# Mutating a minibinder against LSm6

The target is U6 snRNA-associated Sm-like protein LSm6 from Neurospora crassa.

Target sequence: MENGATSQSEGKDPSGFLSEIIGNPVTVKLNSGVVYKGELQSVDGYMNIALEKTEEFINGVKRRSYGDAFVRGNNVMYISAD

Starting binder: NKLIIPIKMLRIFIKLRQGKDKPSLEELKELFEFMENRLENMEADPEKYSKQAIQRVKDEIAYLKRLIEEKEAAQ

Co-folded model of the target and the binder:
Amino acid sequence: MENGATSQSEGKDPSGFLSEIIGNPVTVKLNSGVVYKGELQSVDGYMNIALEKTEEFINGVKRRSYGDAFVRGNNVMYISAD
Amino acid sequence: NKLIIPIKMLRIFIKLRQGKDKPSLEELKELFEFMENRLENMEADPEKYSKQAIQRVKDEIAYLKRLIEEKEAAQ
């Protein structure tokens, strides 16, 4: 019985919505127009967004690849997932 | 077909997850509408989403509805 302390609710509270998208590919659009594509690793209480396998795009053109990337929420317009 | 989460909506989710700051009635209503739209989109694409995933969203919406009703009753 090793599940007692986890915050994984049985789908009752809406915080589980974030659990559905964690681990999946996302697109993060910044207010500046810069786009990051990567796998969503976490979102913290300060609105920081951690991504894995991150690629940076400007005007639809890949500019750089990052491994792990940390994006501050105050720069973010939205997050998009499939 | 894409799920788009405005940063404002993400902030409301984080408030609920952490429990430090409770969302306002207005924020809860915004999140409720967002989740209703999410459910509608999921039900329109049943090959992509399992019944369990859809039911979980329905349960989350019901939870939000109860919070909204409680907050309205306390006004």

All structures and binding outcomes here are computed predictions, with no measurements behind them.

## Round 1: M35A + R56D

Binder M35 rests on target F17, and binder R56 forms a salt bridge with target E20. Does M35A + R56D make a stronger or weaker binder?

Prediction: Weaker, with no reliable pose. Losing either the hydrophobic contact or the charge pair could be responsible. The starting design remains the baseline.

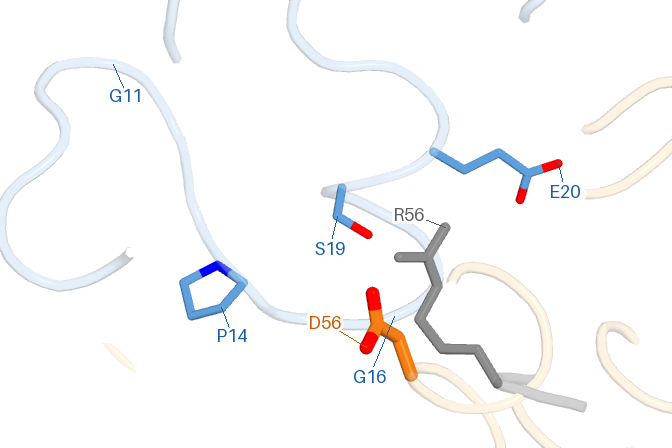
R56D near target G16, S19 and E20, with the old side chain gray, the new one orange and target residues blue. Here and below, any dashes link polar atoms that lie close in one sampled model; the text follows the consensus of the predictions, so the two can differ.

## Round 2: K2P + R17I

Binder K2 grazes target S80 through D82, while R17, in the binder's first helix, meets target S15. Does K2P + R17I sacrifice binding strength?

Prediction: No, strength is preserved. P2 stays peripheral, and I17 keeps target S15 and adds G11, suggesting neither positive charge is essential. Neither mutation is kept.

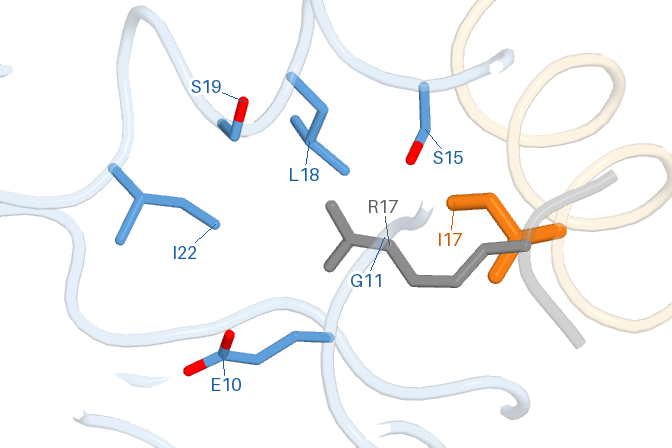
R17I near target G11, S15 and L18.

## Round 3: R56K

R56, in the binder's third helix, pairs with target E20. Is binding impaired by R56K?

Prediction: No, it is preserved. Lysine, also positive, makes the same salt bridge. The baseline stands.

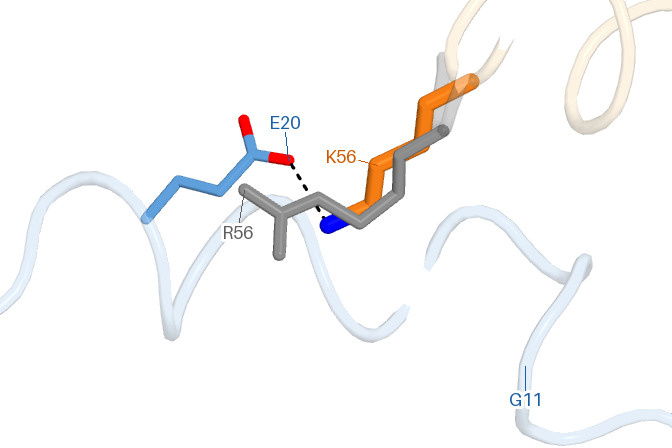
R56K with target G11 and E20.

## Round 4: L10E + F13V

In the binder's first helix, L10 contacts target L18, V43 and M47, and F13 covers target P14, F17 and L18. Would binding suffer with L10E + F13V?

Prediction: Yes, severely, and no dependable pose emerges. Adding a charge and shrinking a side chain probably disrupts this hydrophobic patch. Both are discarded.

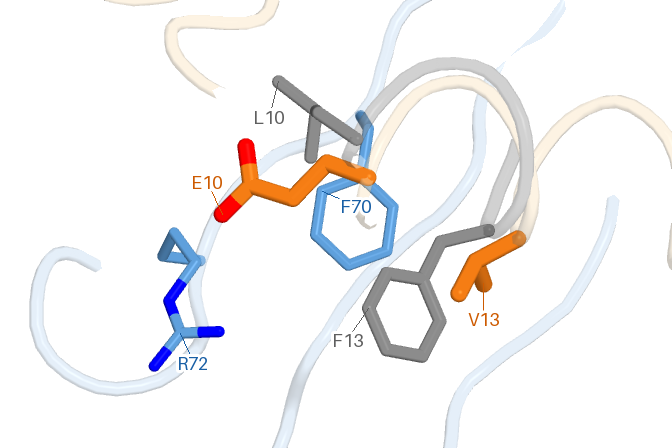
L10E + F13V near target F70 and R72, with the old binder laid onto the new pose.

## Round 5: L31W

L31, in the binder's second helix, brushes target P14. Would L31W strengthen binding?

Prediction: No, it stays about the same. Tryptophan reaches target F17, but the pose shifts and binder L3 loses that residue, perhaps cancelling the gain. L31 stays.

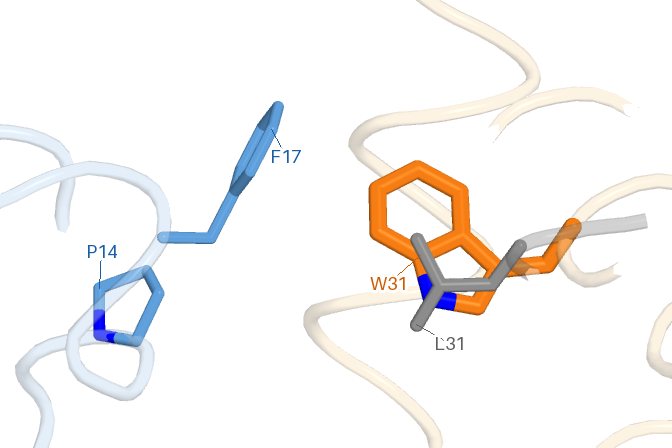
L31W beside target P14 and F17.

## Round 6: K2I + D59L

Binder K2 skims the target's C-terminus, and binder D59 skims target E10 and G11. Is K2I + D59L an improvement or a regression?

Prediction: Neither; binding is on par. I2 remains marginal and L59 meets target K12, probably too exposed a spot to reward hydrophobicity. Neither is adopted.

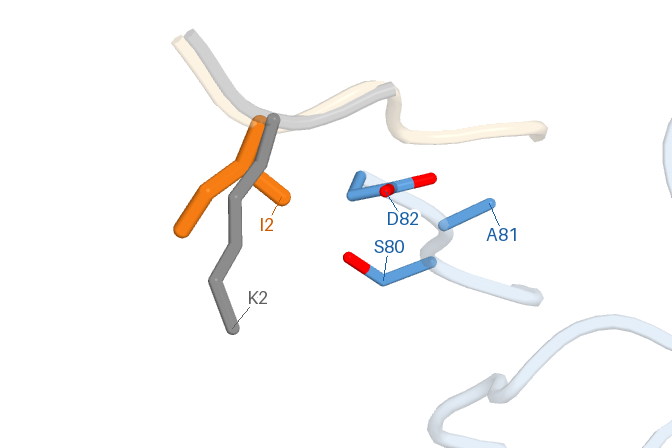
K2I near target S80, A81 and D82.

## Round 7: E60Y

E60, in the binder's third helix, lies against target P14. Is the E60Y binder stronger or weaker?

Prediction: Neither; it is comparable. Tyrosine spans target D13, P14 and S15, but hydrophobic contacts lost elsewhere may offset this. The baseline is unchanged.

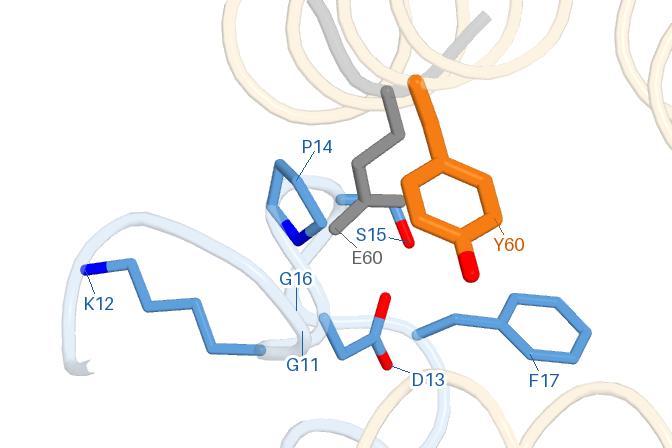
E60Y alongside target G11 through F17.

## Round 8: Y63M

Binder Y63 lies across target K12, D13 and P14. Does Y63M sacrifice binding strength?

Prediction: Yes, and the pose becomes uncertain. Flexible methionine may be a poor substitute for a flat ring against proline. Y63 stays.

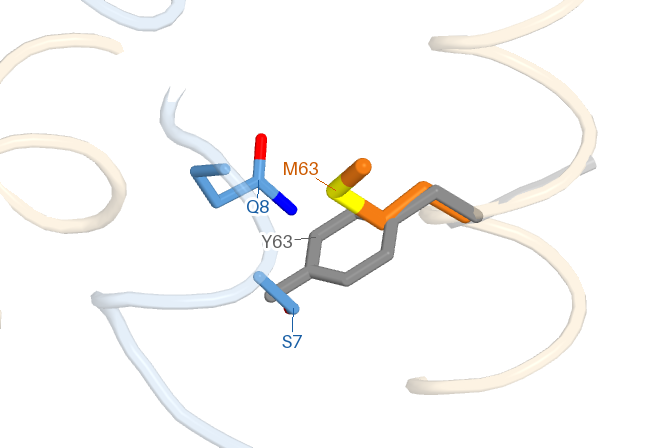
Y63M near target S7 and Q8, with the old binder laid onto the new pose.

## Round 9: I4F + L10I

I4, on the binder's strand, touches target Y78, while binder L10 sits among target L18, V43 and M47. Is binding impaired by I4F + L10I?

Prediction: Yes, and no convincing pose remains. Both replacements are hydrophobic, so shape likely matters at one or both sites. The pair is dropped.

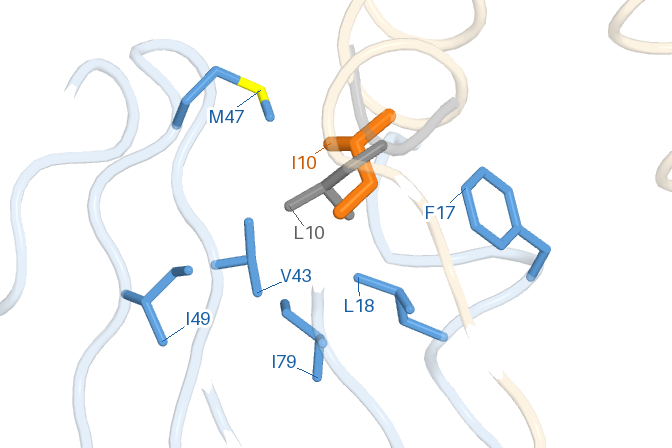
L10I among target L18, V43, M47 and I79.

## Round 10: I14M + R17L

In the binder's first helix, I14 contacts target V43, G45 and M47, and R17 contacts target S15. Would binding suffer with I14M + R17L?

Prediction: No, it improves. M14 lies over target V43, D44 and M47, and L17 meets target P14. The pair may fit this largely nonpolar surface better, and it joins the baseline.

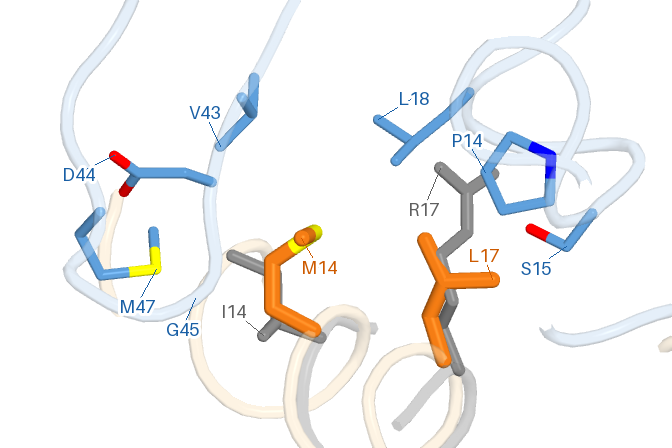
I14M + R17L with target P14, S15, V43, D44 and M47.

## Round 11: I4V + F13Y

Binder I4 touches target Y78, and binder F13 now rests on target S15 and F17. Would I4V + F13Y strengthen binding?

Prediction: No, it holds steady. V4 contacts target Y78 and S80, and Y13 contacts target F17 and L18, apparently an even trade. Neither is kept.

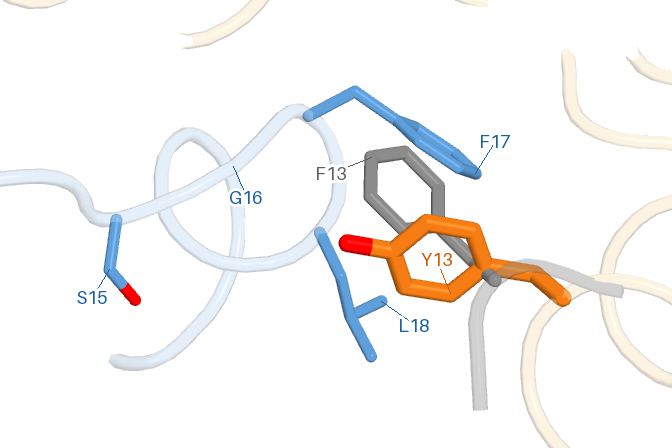
F13Y beside target S15 through L18.

## Round 12: Y49H + L64V

Neither Y49, in a binder loop, nor L64, in its third helix, consistently touches the target. Is Y49H + L64V an improvement or a regression?

Prediction: A regression. The replacements make no lasting contact either, but binder F34 and M35 lose target F17, hinting at an indirect effect on helix packing. Both mutations are dropped.

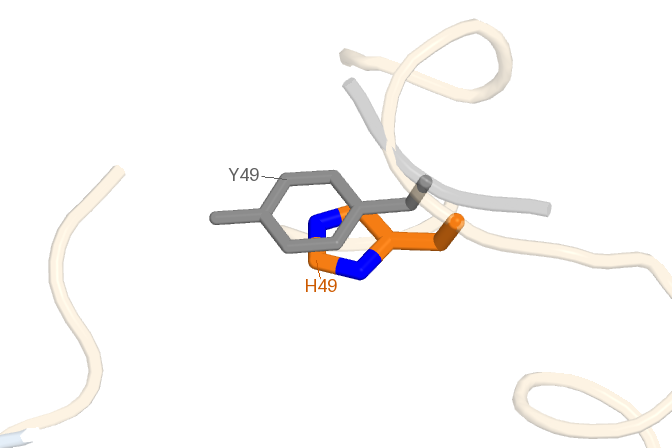
Y49H, with no target residue close enough to draw.

## Round 13: L31I + R56D

Binder L31 now lacks a consistent target contact, and binder R56 rests on target G16. Does L31I + R56D give a stronger or weaker binder?

Prediction: Neither. I31 and D56 both lack stable target contacts, suggesting the arginine contributes little here. The baseline stands.

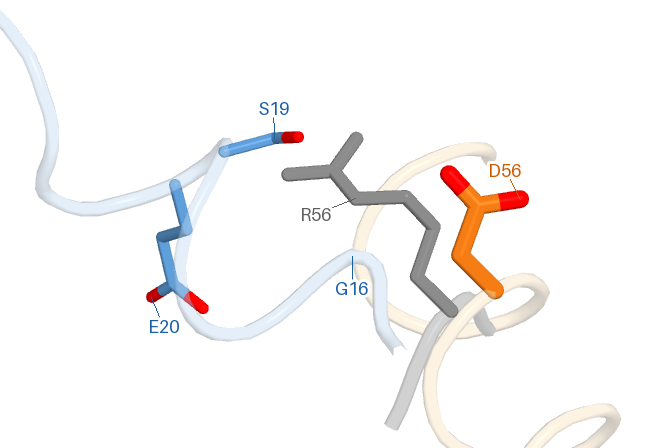
R56D near target G16, S19 and E20.

## Round 14: F13Y + E60L

Binder F13 contacts target S15 and F17, while binder E60 only grazes target S15 through F17. Does F13Y + E60L sacrifice binding strength?

Prediction: No, strength improves. Y13 hydrogen-bonds to the backbone of target P14, S15 and L18, and L60 presses against target P14 and F17. Y13 lacks those bonds in round 11, so leucine may help seat it, though neither mutation is tested alone. Both join the baseline.

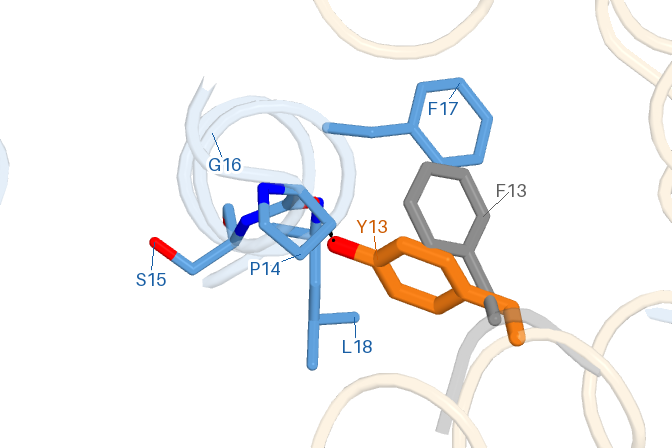
F13Y against target P14 through L18.

## Round 15: I4V + R56D

Binder I4 meets target Y78, and binder R56 meets target G16. Is binding impaired by I4V + R56D?

Prediction: Yes. V4 keeps target Y78 and D56 touches target P14, but the pose shifts. Binder I7 loses target M47 and binder Y13 loses target P14, which may explain the decline. The pair is rejected.

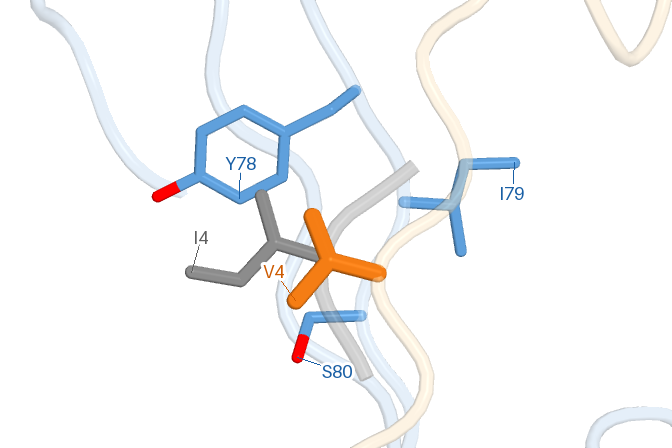
I4V beside target Y78, I79 and S80.

## Round 16: I4M + L10M

Binder I4 leans on target Y78, and binder L10 nestles among target V43, M47 and I79. Would binding suffer with I4M + L10M?

Prediction: Yes, greatly, leaving no trustworthy pose. As in round 9, hydrophobicity alone seems insufficient, though the two sites cannot be separated. The baseline stands.

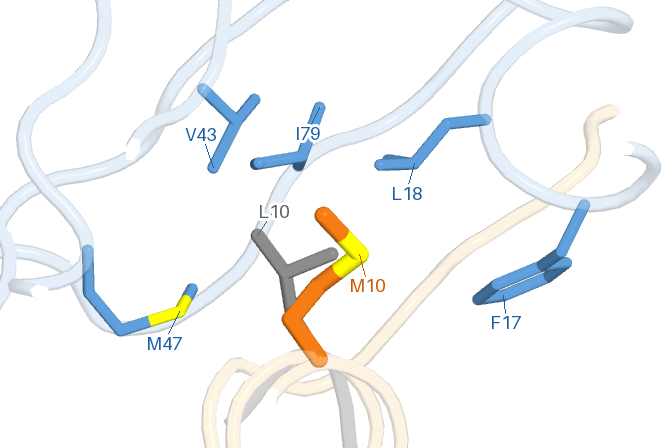
L10M among target V43, M47 and I79.

## Round 17: R56D

Binder R56 still rests on target G16. Would R56D alone strengthen binding?

Prediction: Yes, and it joins the baseline. D56 touches target G16 and E20, bringing like charges together, so the contacts do not explain the gain. The contrast implicates I4V in round 15's decline.

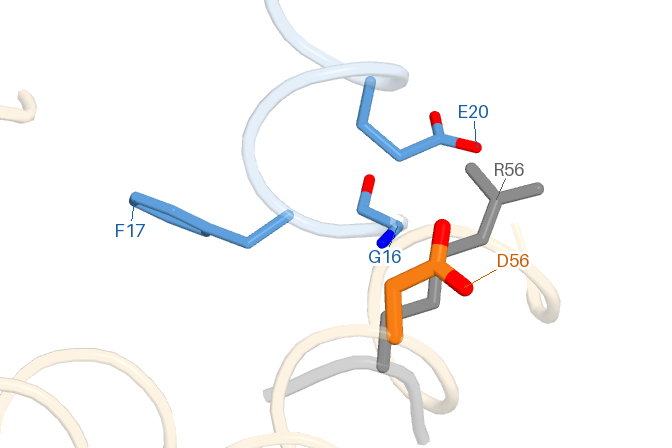
R56D with target G16, F17 and E20.

## Round 18: I4V + V57T

Binder I4 contacts target Y78, and V57, in the binder's third helix, contacts target F17. Is I4V + V57T an improvement or a regression?

Prediction: A large regression. V4 retains target Y78, but T57 merely brushes target S15, the pose shifts, and binder Y13 loses its hydrogen bonds to target P14 and S15. Polar threonine may compound the cost of shortening I4. Both are discarded.

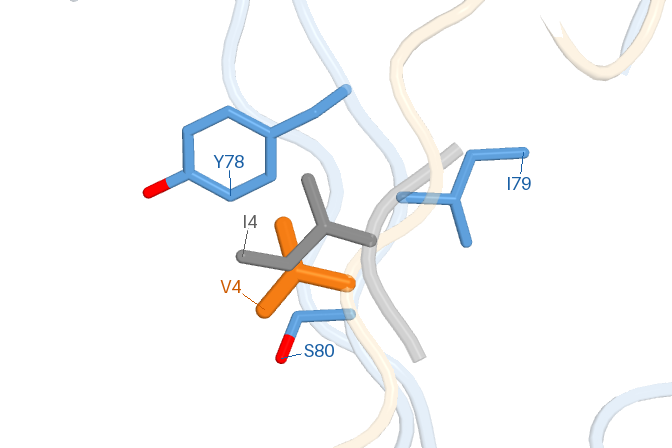
I4V near target Y78, I79 and S80.

## What this target wants

The best design carries F13Y + I14M + R17L + R56D + E60L. It is predicted to bind far better than the start, with moderate confidence in its interface.

Final binder: NKLIIPIKMLRIYMKLLQGKDKPSLEELKELFEFMENRLENMEADPEKYSKQAIQDVKDLIAYLKRLIEEKEAAQ

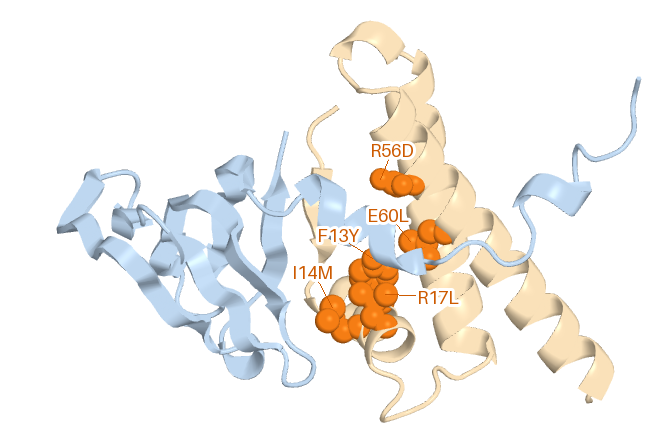
The final complex, with the target pale blue, the binder pale orange and mutated side chains as orange spheres.

The predictions favor backbone pairing of binder L3, I5 and I7 with target A81, I79 and M77, and isoleucine at binder position 4 against target Y78. Binder L10 and M14 supply nonpolar cover for target V43 and M47.

Around target P14 through L18, they favor tyrosine at binder position 13 for backbone hydrogen bonds, aliphatic side chains at 17, 57 and 60, and an aromatic ring at 63. Aspartate at binder position 56 shows a predicted benefit only with the other retained mutations in place.

The predictions discourage replacing binder Y63 with methionine and, on evidence from paired mutations, altering binder I4 or L10 or making V57 polar. Extra contacts at the interface's edge bring little modelled benefit.